# Substitutions in a nanobody against a nucleotidyltransferase domain-containing protein

The target was a nucleotidyltransferase domain-containing protein from Candidatus Nanohalobium constans.

Target sequence: MSELPHRKAFEQFAEQAQKELGDSLDKLFLYGSVACDQQTEQSDVDILAVVEVTDQKEKLRDIAFEIGIQYGISFSPIVKTEKEYEEMKNTVYGREVRSTGELYV

Starting nanobody, numbered sequentially along the chain: EVQLQASGGGLVQPGGSLRLSCAASGIRLFALTMSWYRQAPGKQREVVATIKVEGDIDYQDSVEGRFTISRDMAKNTVYLQMNSLKPEDTAVYFCNAEKSKRRSVDYWGQGTQVTVSS

Binding was never measured, and every structure and outcome described here was a computational prediction.

## I27F and F30L

Modelled against the target, this mutant showed a large loss in predicted affinity. In the starting binder's CDR1 loop, Ile27 rested on target Leu103, and Phe30 lay against target Ala14, Glu15, Tyr104 and Val105. The mutant could not be placed reliably, so its contacts offered no explanation. The starting sequence remained the working design.

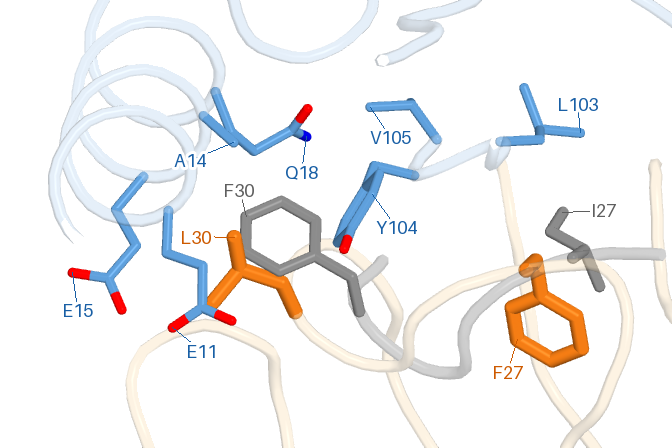
F30L and I27F near target Glu15, Leu103 and Tyr104, with old side chains gray, new ones orange and target residues blue. The close-ups each come from a single predicted structure, whose polar contacts are dashed; only those that persist from model to model count as bonds in the text.

## K101S and R102K

With these CDR3 substitutions, the predicted association seemed to hold. Ser101 grazed target Asp23, whereas Lys101 had lacked a steady partner. Lys102 made a backbone hydrogen bond to Asp23 in place of Arg102's salt bridge, and binder Arg103 lost its salt bridges to target Asp26 and Glu82. The contacts did not explain why these losses cost so little. Neither substitution was kept.

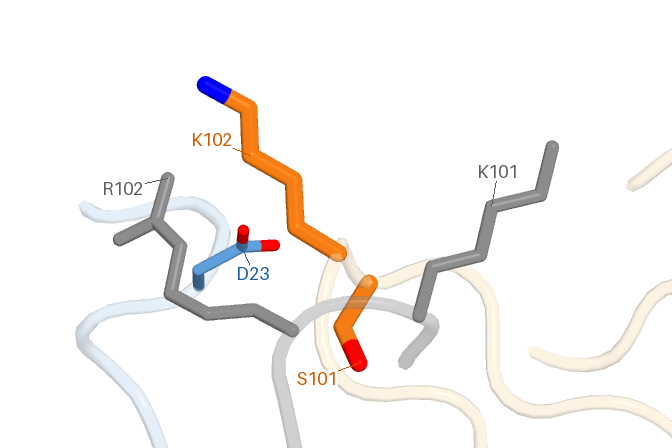
R102K and K101S beside target Asp23.

## R28Y, R102K and R103N

This form was predicted to perform far worse than the working design and was discarded. Binder Arg28 had packed against target Leu103 and Tyr104, while Arg103 had paired with target Asp26 and Glu82. No dependable binding geometry remained. Neutral asparagine cannot form salt bridges, which may have contributed.

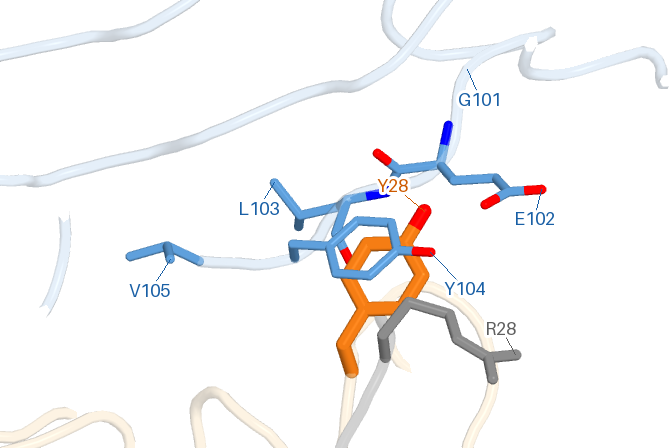
R28Y, laid onto the earlier pose, near target Glu102, Leu103 and Tyr104.

## I27V and F30L

The modelled effect on the binder's hold was a marked loosening, and the pair was dropped. Both substitutions shrank hydrophobic side chains that had touched the target's Leu103 to Val105 segment. The mutant's position was uncertain, leaving their separate effects unresolved.

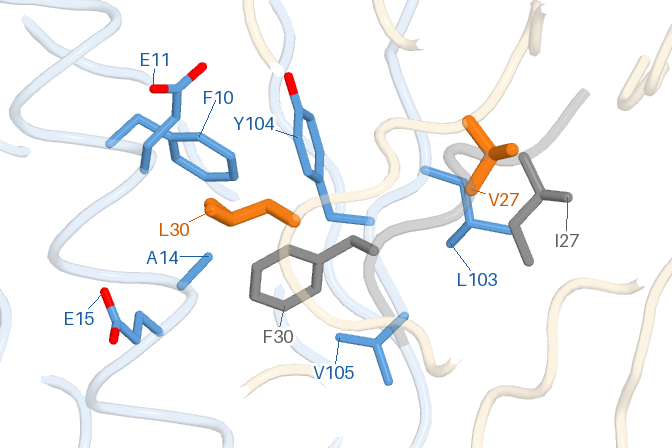
F30L and I27V near target Ala14, Glu15, Leu103 and Tyr104.

## R28I, F30W and R102H

This mutant suffered a large loss in computed affinity and was rejected. It found no convincing fit on the target. Tryptophan may have been too bulky for the site of binder Phe30, and histidine, usually neutral, was unlikely to reproduce Arg102's salt bridge to target Asp23.

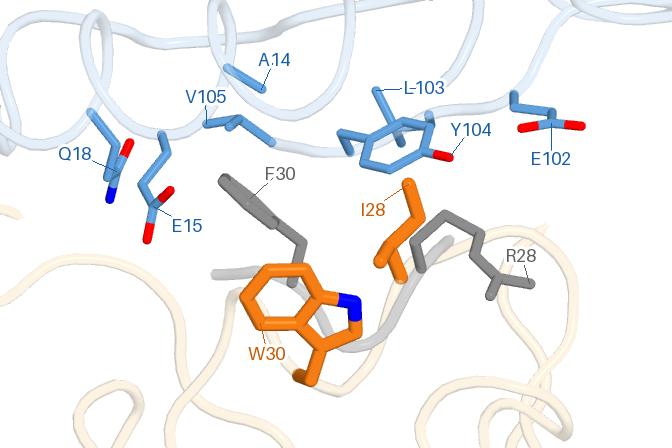
F30W and R28I, laid onto the earlier pose, near target Glu15, Leu103 and Tyr104.

## R103Y

With R103Y, the predicted association seemed to deteriorate, so arginine stayed. Binder Arg103 had hydrogen-bonded to the backbone of target Asp23 and formed salt bridges with Asp26 and Glu82, whereas the mutant had no well-defined placement. This single substitution suggested that the acidic patch preferred a positive side chain to a neutral ring.

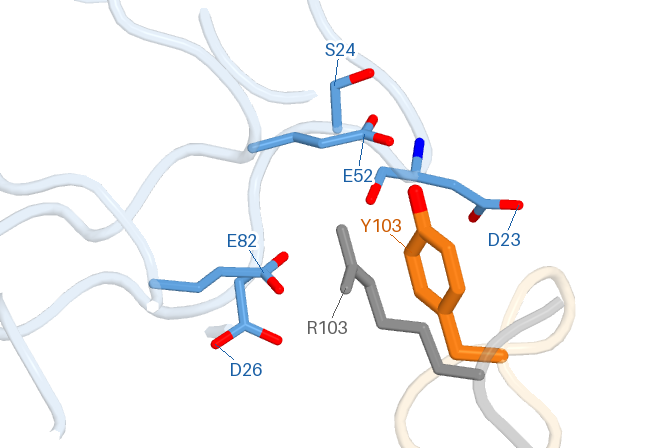
R103Y, laid onto the earlier pose, near target Asp23, Asp26 and Glu82.

## S100P

The S100P form performed worse than the working design in the prediction and was set aside. Binder Ser100 had hydrogen-bonded to target Asp23. Proline lacks a hydroxyl and restricts the backbone, and either property might explain why no reliable complex emerged.

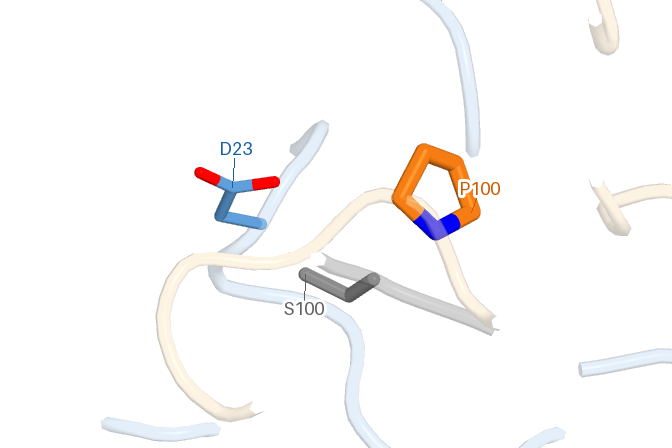
S100P beside target Asp23.

## R28G and F30R

These substitutions made the predicted hold much looser and were not retained. The backbone of binder Arg28 had bonded to that of target Leu103, but the mutant's contacts could not be assigned. Glycine may have made CDR1 too flexible, while arginine at position 30 brought a charge to a partly hydrophobic site.

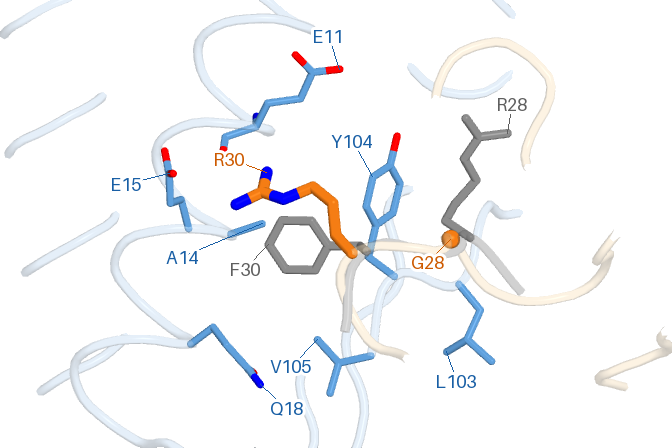
F30R and R28G, laid onto the earlier pose, near target Glu15, Leu103 and Tyr104.

## I27F and F30V

Against the target, this mutant showed a steep fall in predicted affinity, and the working design stood. No trustworthy arrangement was found. Short, branched valine may have failed to span target Glu15 and Tyr104 as binder Phe30 had, although its effect was not isolated.

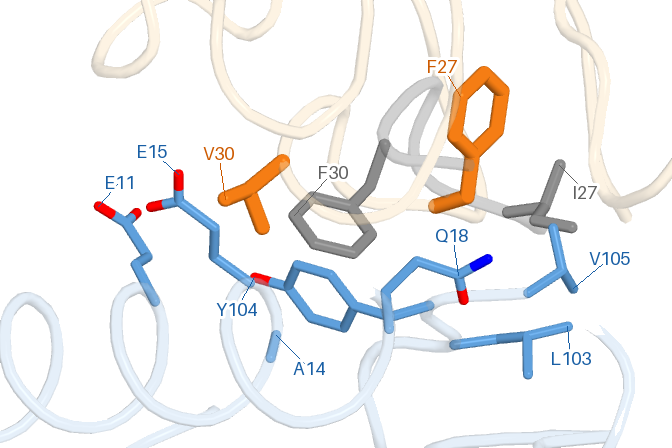
F30V and I27F near target Glu15, Leu103 and Tyr104.

## F30Y, S100R and R103Y

With these substitutions, the modelled association seemed to deteriorate sharply, and none was kept. They added a hydroxyl to binder Phe30, replaced the serine bonded to target Asp23, and removed the charge facing target Asp26 and Glu82. The binder's placement became uncertain. R103Y had been harmful alone and probably explained part of the loss.

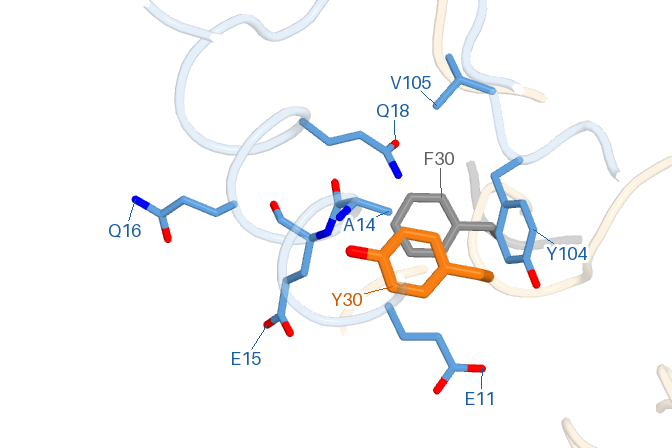
F30Y near target Ala14, Glu15, Tyr104 and Val105.

## A31L, K99R and K101S

This form was predicted to perform better than the working design and replaced it. Binder Ala31 had touched only target Val105. The longer Leu31 also reached Tyr104 and the target's helical residues Ala14, Glu15 and Gln18, adding a backbone hydrogen bond to Gln18. Its neighbour Phe30 exchanged target Ala14 and Val105 for Glu11.

In CDR3, Lys99 had bonded to the backbone of target Asp26, close to the like charge of target Lys27. Arg99 instead bonded to the target backbone at Gly22 and Leu25, while Ser101 brushed Asp23. Fuller packing and reduced repulsion were both plausible contributors.

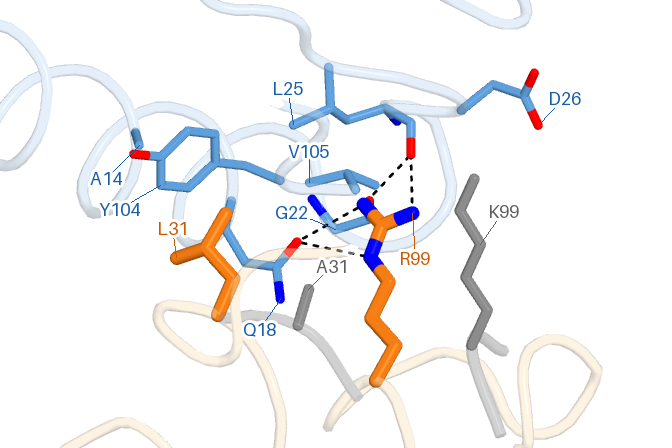
A31L and K99R among target Ala14, Gln18, Gly22, Leu25 and Val105.

## I27F

The predicted effect of I27F alone was a tighter hold, and it was carried forward. Phe27 kept isoleucine's contact with target Leu103 and extended to Val105. The binder shifted: Arg28 gained a backbone hydrogen bond with target Val105, Phe30 moved from target Glu11 and Glu15 to Ala14 and Gln18, and Leu31 left Ala14.

The larger ring apparently covered this hydrophobic surface better. Its earlier failures had involved a different background and simultaneous substitutions at position 30.

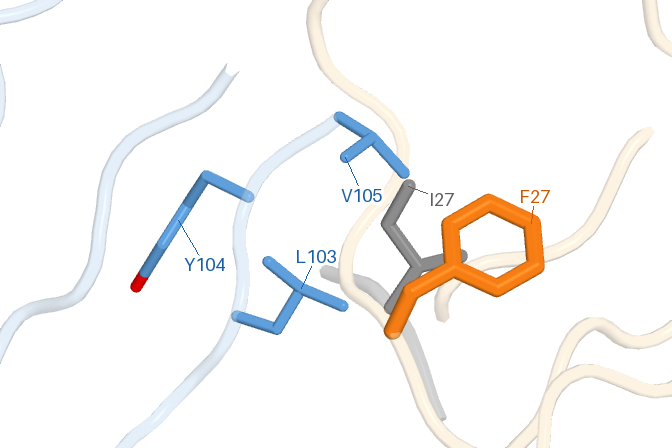
I27F beside target Leu103, Tyr104 and Val105.

## F30L and R102K

This mutant showed a gain in computed affinity and became the working design. Binder Phe30 had contacted target Ala14, Gln18, Leu25, Leu28, Tyr104 and Val105, whereas Leu30 lay against Glu11, Glu15 and Tyr104. Binder Leu31 traded target Leu25 for Ala14 and Glu15, and Arg28 reached target Glu102, although CDR1 lost backbone bonds to target Val105. Lys102 rested on target Asp23, without the salt bridges to Asp26 and Glu82 that Arg102 had acquired.

These mixed changes did not clearly explain the gain. Since F30L had appeared in unsuccessful mutants, its effect probably depended on its neighbours.

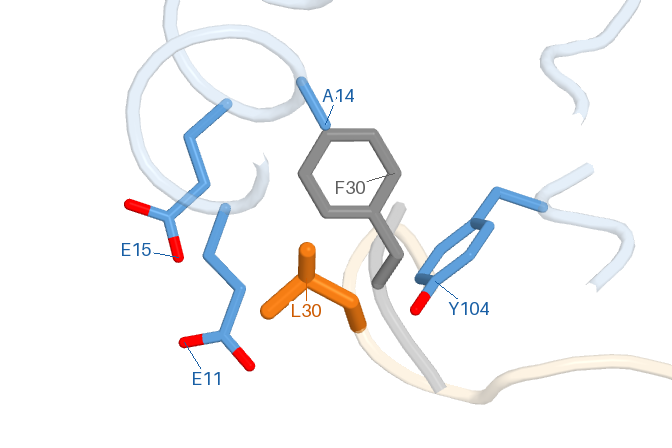
F30L, with the old binder laid onto the new pose, near target Glu11, Ala14, Glu15 and Tyr104.

## M34L, E54G and E98R

With these substitutions, one in each CDR, the predicted association seemed to improve, and all were adopted. None of the positions touched the target steadily, before or after. Binder Arg103, however, regained its hydrogen bond to the backbone of target Asp23 and its packing and salt bridge with Asp26. The benefit was presumably indirect, through altered loop shape or a more positive binder facing an acidic surface.

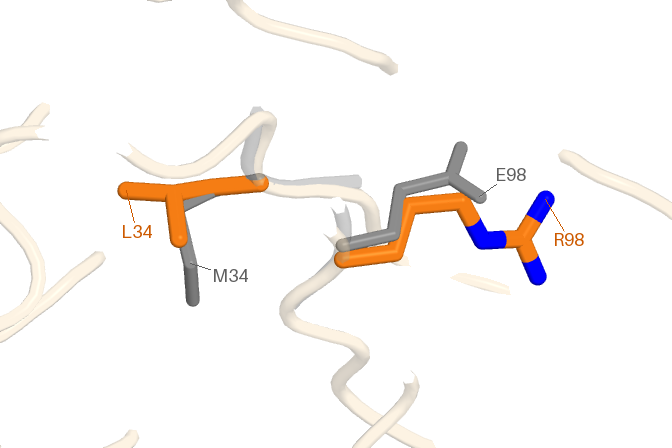
M34L and E98R, with no target residue close enough to be drawn.

## G26A, S101Y and K102Q

This form was predicted to perform worse than the working design and was not adopted. Ala26, like glycine, only skimmed target Leu103. Tyr101 lay against target Gln18 and Gly22 but gave up serine's hydrogen bond to Asp23, and Gln102 kept little of lysine's contact with that aspartate. Binder Arg103 also lost its bond to Asp23 and its packing against Asp26. New packing by binder Phe27 and Tyr107 apparently could not offset the lost polar contacts.

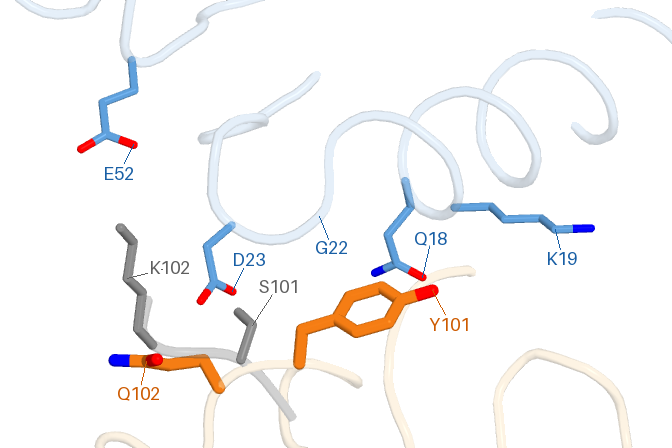
S101Y and K102Q near target Gln18, Gly22 and Asp23.

## L30F, R99K and K102R

These reversions made the modelled hold far looser and were rejected. Phe30 added contact with target Ala14, and Arg102 formed salt bridges with target Asp23 and Glu52. Lys99 kept hydrogen bonds to the target backbone at Leu25 and Asp26 but lacked Arg99's bonds to Gln18 and Gly22. Arginine's branched head can bridge more acceptors than lysine's amine, so its loss may have mattered, though it was not tested alone.

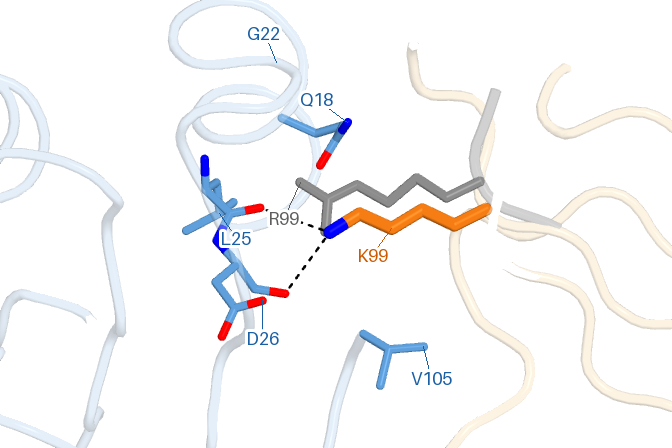
R99K near target Gln18, Gly22, Leu25 and Asp26.

## The resulting design

The best design carried I27F, F30L, A31L, M34L, E54G, E98R, K99R, K101S and R102K. It was predicted to bind far better than the starting nanobody, with a confidently modelled interface.

Final sequence: EVQLQASGGGLVQPGGSLRLSCAASGFRLLLLTLSWYRQAPGKQREVVATIKVGGDIDYQDSVEGRFTISRDMAKNTVYLQMNSLKPEDTAVYFCNARRSSKRSVDYWGQGTQVTVSS

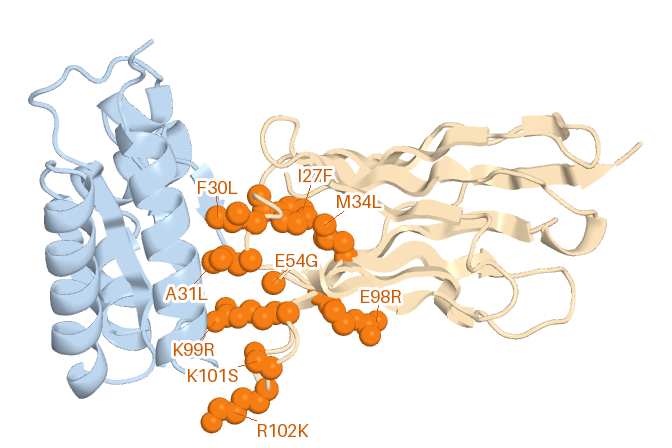
The final complex, with the target pale blue, the binder pale orange and side chains that differ from the start as orange spheres.

## What the predictions favored

In CDR1, the predictions favored hydrophobic side chains that suited one another. Leu30 and Leu31 covered the target helix from Glu11 to Gln18, with Leu30 also reaching Tyr104. Arg28 lay along target Glu102 to Tyr104, pairing backbones with Leu103, while binder Leu32 and the binder's own Val105, in CDR3, met target Val105. Phenylalanine at position 27 helped when introduced alone, although it was not a steady contact in the final complex.

In CDR3, they favored hydrogen-bond donors and positive charge: Arg99 for target Gln18 and the backbone of Gly22, Leu25 and Asp26; Ser101 and Lys102 for target Asp23; and Arg103 for target Asp26 and Glu82. Removing acidic binder residues outside the interface may also have helped.

The clearest substitutions to avoid were R103Y and S100P, each unfavorable alone. Mutants that replaced Arg28, or put tryptophan, tyrosine, arginine or valine at position 30, also fared badly, though always alongside other substitutions. Extra salt bridges at binder position 102 did not guarantee tighter predicted binding.